# Editing a minibinder against a twin-arginine leader-binding protein

The target is the twin-arginine leader-binding protein from Corynebacterium.

Target sequence: MGAEQDLAAISEAALVVSQLFLAAPNPELRGALQDDDALAEWPLTDPQSQRGIAMLREAVREGNVDSHEDLERDHLYLFTGIGKPLAQPYESPYLSKEGLLFDEQTVAVREAYAAHGLRVPDPRVPDDHIGYEFAFVSHLAGQVAEGNAGALPALNSFVGQHLGCFAGEVAEGLREHARTVAYRALAELSEGVLAHVRANH

Starting binder: MTRLARLARENPGAELAEYDVEIEDVPEEFRPAALAAARELLAEMRRNGGQPDVSDEKYAAPYYADVVDPDLARRVR

Co-folded model of the target and the binder:
Amino acid sequence: MGAEQDLAAISEAALVVSQLFLAAPNPELRGALQDDDALAEWPLTDPQSQRGIAMLREAVREGNVDSHEDLERDHLYLFTGIGKPLAQPYESPYLSKEGLLFDEQTVAVREAYAAHGLRVPDPRVPDDHIGYEFAFVSHLAGQVAEGNAGALPALNSFVGQHLGCFAGEVAEGLREHARTVAYRALAELSEGVLAHVRANH
Amino acid sequence: MTRLARLARENPGAELAEYDVEIEDVPEEFRPAALAAARELLAEMRRNGGQPDVSDEKYAAPYYADVVDPDLARRVR
Repeated sequence: MGAEQDLAAISEAALVVSQLFLAAPNPELRGALQDDDALAEWPLTDPQSQRGIAMLREAVREGNVDSHEDLERDHLYLFTGIGKPLAQPYESPYLSKEGLLFDEQTVAVREAYAAHGLRVPDPRVPDDHIGYEFAFVSHLAGQVAEGNAGALPALNSFVGQHLGCFAGEVAEGLREHARTVAYRALAELSEGVLAHVRANH
Repeated sequence: MTRLARLARENPGAELAEYDVEIEDVPEEFRPAALAAARELLAEMRRNGGQPDVSDEKYAAPYYADVVDPDLARRVR
């Protein structure tokens, strides 16, 4: 896979990963996650991506696909929880000196987005949500694929300083606690995206 | 583009947005200060290895909106 084609593949995969973190999939996205032909199109081929896609394809073959209600319930339990999330979706609690939300990392991430003309549109959602950080990876990788070579150092720096510092902990939470096939697969798919970014440094 | 990626993009409440503000949205008396602050922040980002892809002028209105006028910051296209 050529470097520009690989960055386009990273951009596409990161976008899907982002959406799954941000909300339970809508009916069309859920349908495609349960469609063997759509799953065969998955653009990343690393071992973790292959594992995640194999989980989803096996569920389709066995008729064990996730219902809308199960996905909404699992998303709530994983990322909101009772008292605290089972797979904490924000960067700051993992990295800040006091382990707090809305700390130095949230501001740094907001500034990184703004430096590329982007913002989180909902002021109630902290900027350092893993779903938005993957959306930023998708954006930067897409910029590289379209010929903006300057986006590559930005992509590598963002993963090295932010997303890559905590995404593995989130994936472990998903592996330990996810009840749905899609959210188990998300652990592997999200780490597959990071594997491809690191390989392209 | 894969079908999964296209469908993910069509989820409008779940993506980063572009700022819908321009320097002309900043009150005239604050524009010099907003430009000065934007210039300093972007220069600091570059010194720290950041790679901003906006000009000082393009950053000044978002900076003012985020720091001074939150109602302006909530504008999106």

Every structure here, and every gain, loss or lack of change, is estimated by computation rather than measured.

## Leu16Phe, Asp53Tyr and Tyr59Trp

What do three larger, aromatic side chains do?

Prediction: The variant comes out behind the starting design. Originally, binder Leu16 fills a hydrophobic pocket including target Tyr113, Leu118 and Phe136, while binder Asp53 and Tyr59 meet target Ala114 through His116. The variant cannot be placed reliably, so contacts cannot explain the loss.

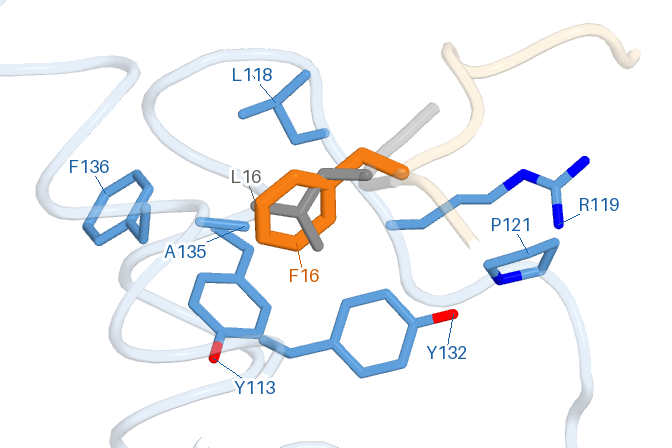
Leu16Phe by target Tyr113, Leu118 and Phe136, with the old side chain gray, the new one orange and target residues blue. These views use one predicted model apiece and draw its polar contacts as dashes; the discussion ignores those that don't recur across predictions.

## Pro62Ile

How does isoleucine compare with proline in the binder's third helix?

Prediction: Predicted affinity increases greatly, making this the running best. Proline had no consistent partner, and isoleucine only grazes target Ala114 and Gly117. So little contact hardly explains the gain; removing proline may steady the helix.

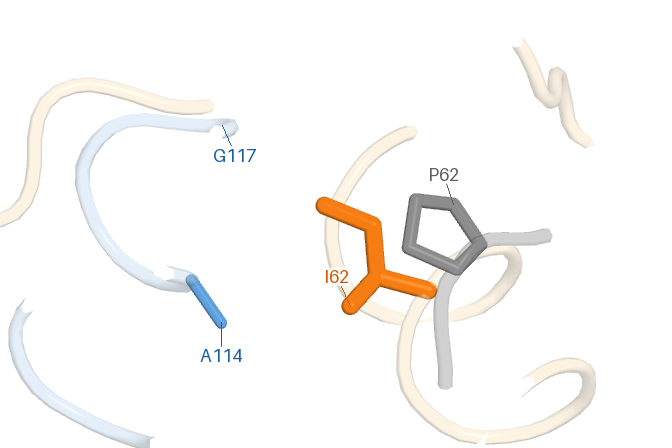
Pro62Ile beside target Ala114 and Gly117.

## Met1Ala, Leu4Asp and Arg75Pro

What follows from editing both ends of the binder?

Prediction: The combination is computed to be strongly unfavorable, and its placement is uncertain. Binder Leu4, in the first helix, had nestled against target Ala32, Leu33 and Trp42. Burying a charge there is plausibly costly, though the other edits may contribute.

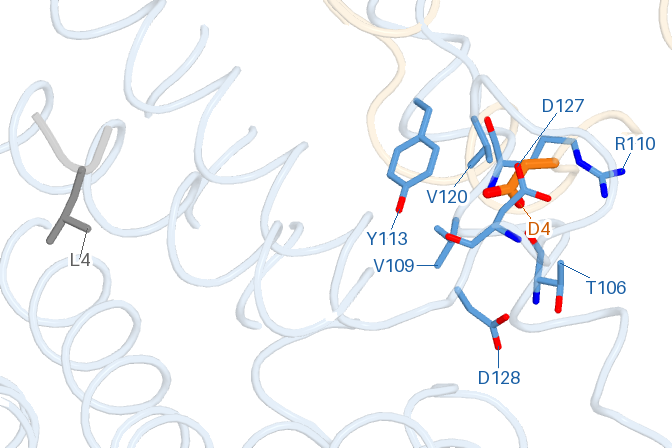
Leu4Asp, with the variant overlaid on the earlier pose, near target Val109, Arg110 and Tyr113.

## Asn11Phe, Asp53Glu and Val54Leu

How do three larger loop residues fare?

Prediction: Predicted affinity decreases. Binder Phe11 touches target Gln19 but cannot keep asparagine's hydrogen bond to it. Binder positions 53 and 54 both lose backbone hydrogen bonds to target Ala115, which glutamate's bonds to target His116 and Asn148 apparently do not offset.

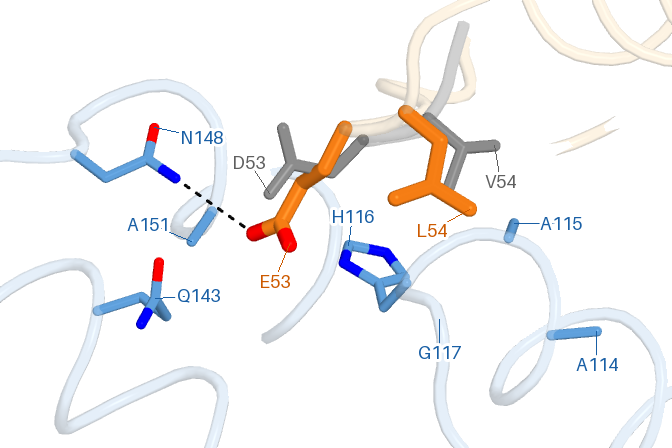
Asp53Glu and Val54Leu near target Ala115, His116 and Asn148.

## Tyr59Glu

What happens when a third-helix ring becomes an acid?

Prediction: This edit comes out far behind. Binder Tyr59 lay against target Ala114 and Ala115, which glutamate scarcely reaches. These small nonpolar residues probably prefer a broad ring to a charge as their cover.

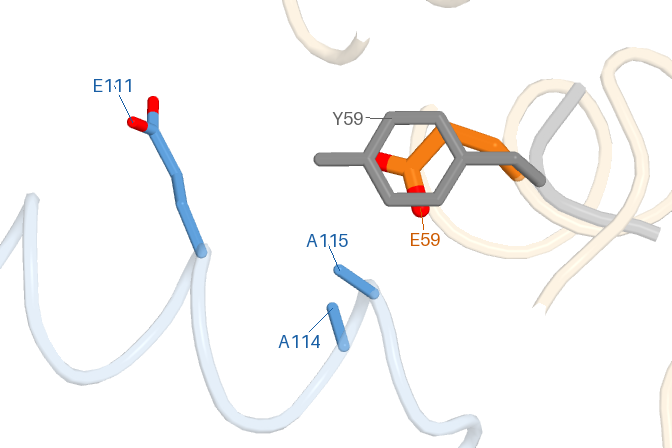
Tyr59Glu with target Glu111, Ala114 and Ala115.

## Leu16Trp, Ala73Trp and Arg75Tyr

What comes of adding two tryptophans and a tyrosine?

Prediction: Together they are computed to be unfavorable. Binder Trp16 stays at the hydrophobic pocket but loses target Tyr132, suggesting a poorer fit than leucine. Binder Trp73 touches target Arg119 without the former backbone hydrogen bond, and the new tyrosine finds no lasting partner.

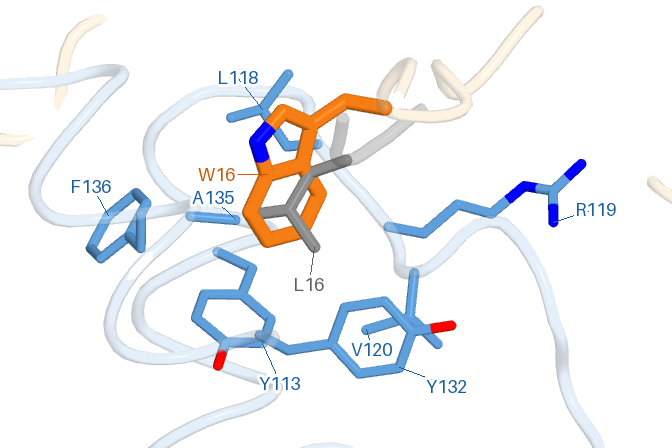
Leu16Trp among target Tyr113, Tyr132 and Phe136.

## Asp56Pro

Does a proline at this third-helix position matter?

Prediction: Predicted affinity is essentially unchanged, and the edit is not kept. Neither residue makes sustained contact with the target, consistent with a position outside the interface.

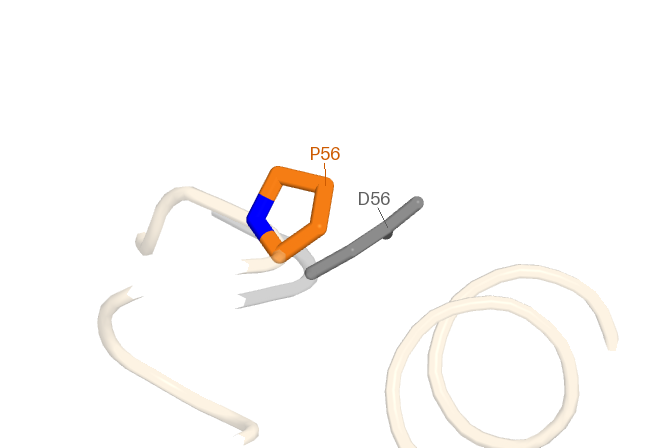
Asp56Pro, with no target residue near enough to draw.

## Gln51Asn, Pro52Thr and Val54Phe

How does the loop before the third helix respond to these edits?

Prediction: The variant falls far behind the running best. The binder loop loses its backbone hydrogen bonds to target Ala115 and His116, with the asparagine now meeting target Gly150 and the phenylalanine target Gly117. The loop seems displaced, though no single edit can be blamed.

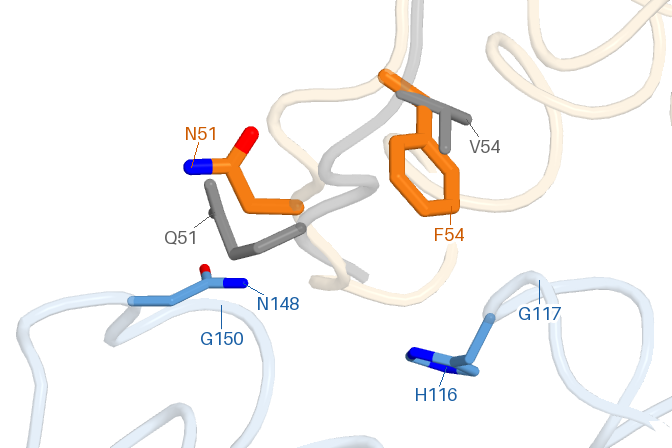
Gln51Asn and Val54Phe near target Gly117 and Gly150, with the old binder overlaid on the new pose.

## Asp53Glu, Val54Leu and Ala73Gln

What if the longer residues at 53 and 54 accompany a fourth-helix glutamine?

Prediction: Predicted affinity decreases sharply. Both loop positions again lose their backbone bonds to target Ala115, and binder position 73 loses its bond to target Arg119. Even conservative substitutions may upset precise backbone pairing.

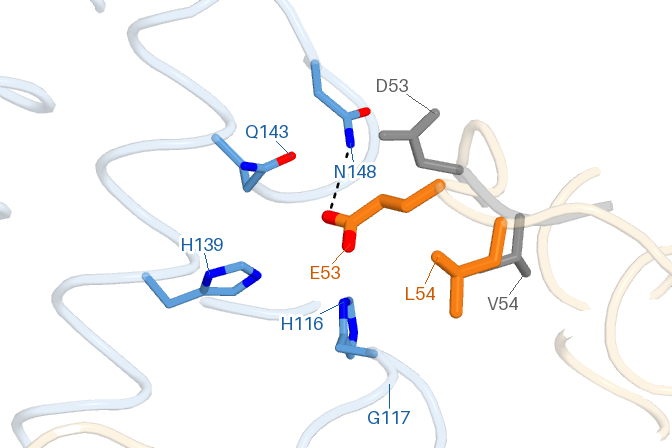
Asp53Glu and Val54Leu near target His116 and Asn148, with the old binder overlaid on the new pose.

## Asn11Gln, Tyr59Phe and Arg74Lys

How do three swaps between chemical relatives fare?

Prediction: The variant comes out ahead, and all three edits join Pro62Ile in the running best. Binder Gln11 trades a hydrogen bond to target Gln19 for one to the backbone of target Asn26, while touching target Gln19 and Pro25. Binder Phe59 still covers target Ala114 and Ala115, so the hydroxyl looks dispensable. Lysine, like arginine, only brushes target Arg119. Glutamine's longer reach is a plausible cause, but is not isolated.

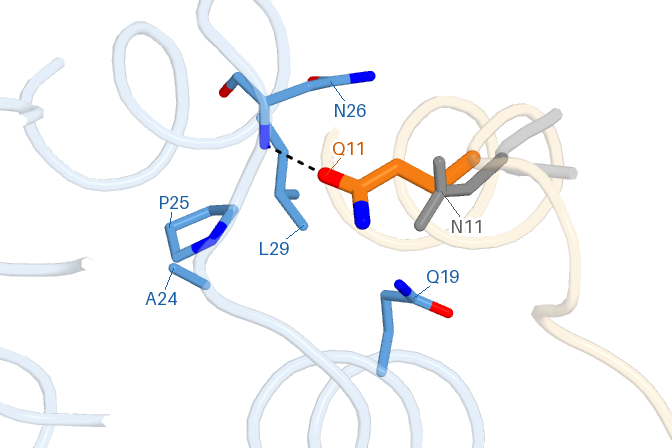
Asn11Gln beside target Gln19, Pro25 and Asn26.

## Gln11Thr, Gly49Glu and Val54Phe

What does shortening one loop residue and enlarging two others do?

Prediction: This set is computed to be highly unfavorable. Binder Thr11 hydrogen-bonds to target Asn26 but leaves target Gln19 and Pro25. Binder Glu49 lacks glycine's backbone bond to target Ser157, and binder Phe54 again gives up the pairing with target Ala115.

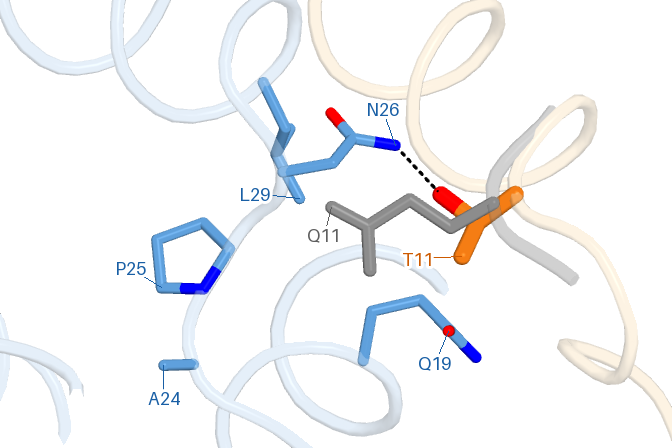
Gln11Thr with target Gln19, Pro25 and Asn26.

## Ala17Met, Tyr19Trp and Ala73Gly

What about more bulk at 17 and 19, and less at 73?

Prediction: The variant comes out about level and is not carried forward. The binder's backbone bonds survive, from positions 17 and 73 to target Arg119 and from 19 to target Gly117. Reliance on the backbone may explain the tolerance.

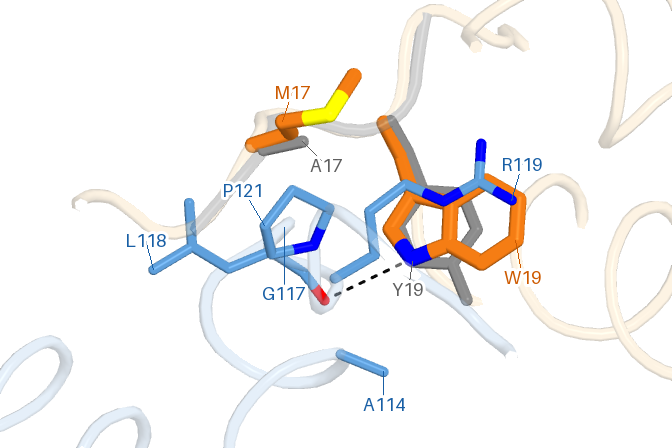
Tyr19Trp and Ala17Met along target Gly117, Arg119 and Pro121.

## Thr2Asn, Ala17Glu and Asp53Thr

How do these polar substitutions affect the design?

Prediction: Predicted affinity decreases. Binder Glu17 gains a salt bridge with target Arg119, but binder Asn2 loses a backbone bond to target Glu12 and contact with target Glu41. Binder Thr53 also drops the bond to target Asn148. The new charge pair apparently cannot cover these losses.

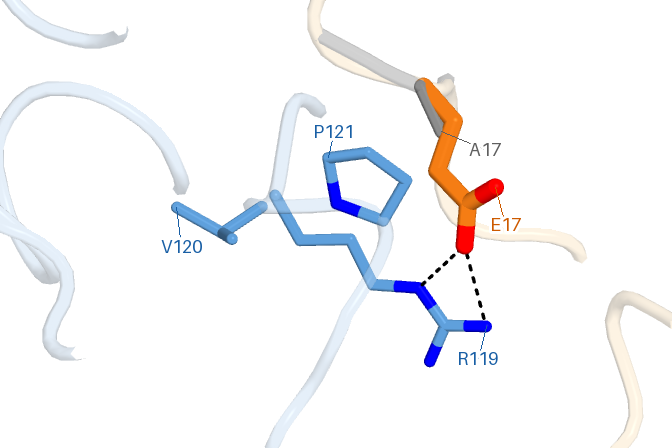
Ala17Glu beside target Arg119 and Pro121.

## Asp53Tyr, Val54Phe and Asp66Gln

What results from adjacent aromatics and a third-helix glutamine?

Prediction: The design lands far behind the running best. Neither aromatic keeps its backbone bond to target Ala115, and binder Gln51 loses its bond to target His116. Binder Gln66 adds only glancing contacts.

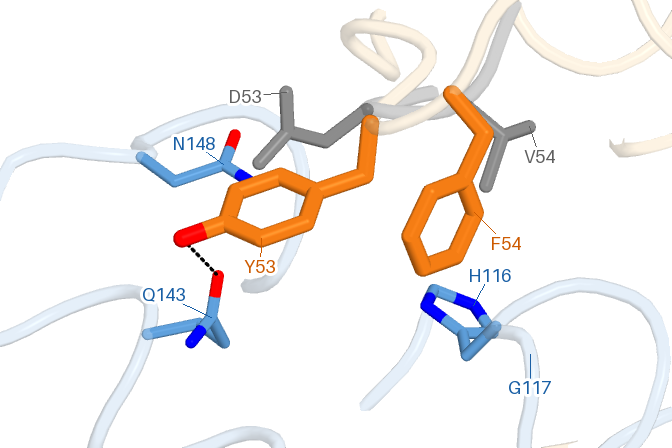
Asp53Tyr and Val54Phe near target His116 and Gly117, with the old binder overlaid on the new pose.

## Asp53Tyr

What does this tyrosine do alone?

Prediction: It is computed to be unfavorable. Binder Tyr53 retains hydrogen bonds to target Ala115 and Asn148, though binder Gln51 slips off target Ala154. The contacts do not clearly explain the decrease. The previous variant's steeper fall suggests an added cost from its other edits, probably Val54Phe.

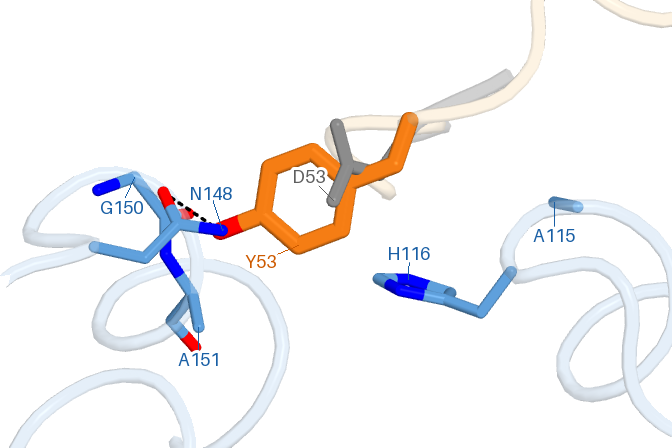
Asp53Tyr with target Ala115, His116 and Asn148.

## Met45Glu, Pro52Thr and Asp53Tyr

How does that tyrosine fare alongside a threonine and a second-helix acid?

Prediction: The trio comes out behind. Binder Met45 rested against target Glu111 and Ala115, whereas glutamate puts like charges close together. Binder Thr52 keeps touching target Ala115, and the tyrosine adds bonds to the backbone of target Gly150 and Ala151. Since Asp53Tyr also trails alone, the cost of repulsion is uncertain.

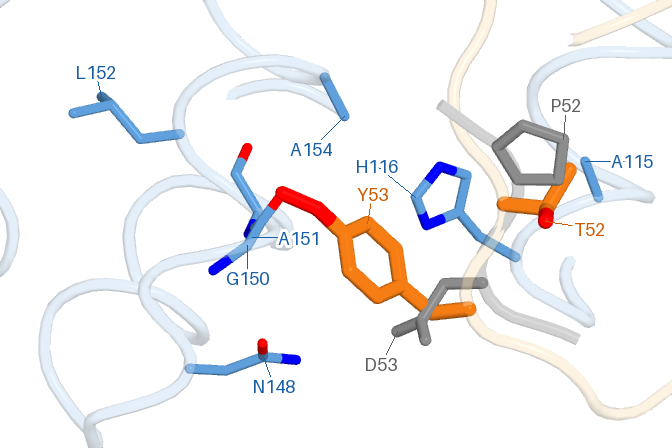
Asp53Tyr and Pro52Thr near target Ala115, Gly150 and Ala151.

## Arg3Lys, Ala8Leu and Ala73Leu

What do a lysine and two leucines do in the terminal helices?

Prediction: Predicted affinity decreases greatly. Binder Lys3 preserves the salt bridge with target Asp35. Binder Leu8 extends to target Gln19, but nearby contacts disappear, perhaps through crowding. Binder Leu73 loses the backbone bond to target Arg119, so either leucine could be responsible.

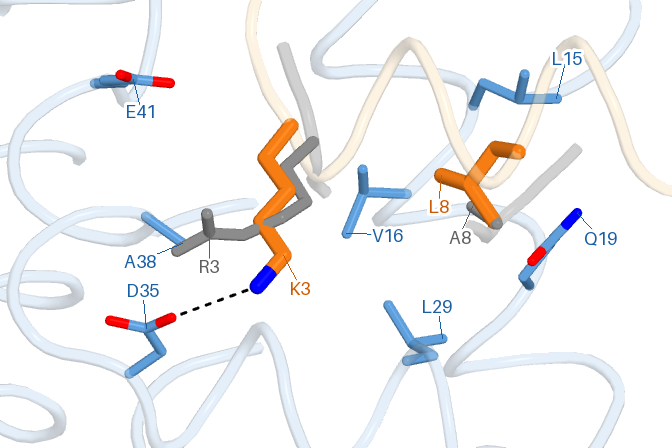
Ala8Leu and Arg3Lys with target Leu15, Val16, Gln19 and Asp35.

## The final design: Asn11Gln, Tyr59Phe, Pro62Ile and Arg74Lys

The overall best comes out far ahead of the start in the prediction, with a confidently modelled interface.

Final binder: MTRLARLAREQPGAELAEYDVEIEDVPEEFRPAALAAARELLAEMRRNGGQPDVSDEKFAAIYYADVVDPDLAKRVR

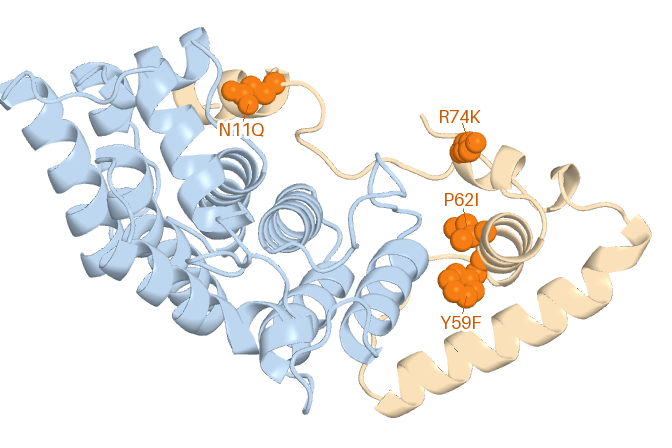
The final complex, with the target pale blue, the binder pale orange and the changed side chains as orange spheres.

## What this target wants from a binder

The predictions favor nonpolar cover at three sites: binder Leu4 against target Leu33 and Trp42, binder Leu16 in the pocket around target Tyr113 and Phe136, and a ring at binder position 59 over target Ala114 and Ala115. They strongly prefer isoleucine to proline at binder position 62.

Among polar contacts, the favored design has binder Thr2 bonding to target Glu12, a positive residue at binder position 3 facing target Asp35, and binder Gln11 reaching target Asn26. Backbone bonds tie binder positions 17, 19, 51, 53, 54 and 73 to the target stretch from Ala115 to Arg119. Predictions favor keeping binder Asp53 and Val54, with a small residue at 73.

They argue against acids at binder position 59 and probably 4, aromatics at 16, and extra bulk at 54 or 73. Apart from position 59, those warnings rest on combined edits, but every variant that enlarges binder Val54 loses its backbone pairing with target Ala115 and comes out behind in the prediction.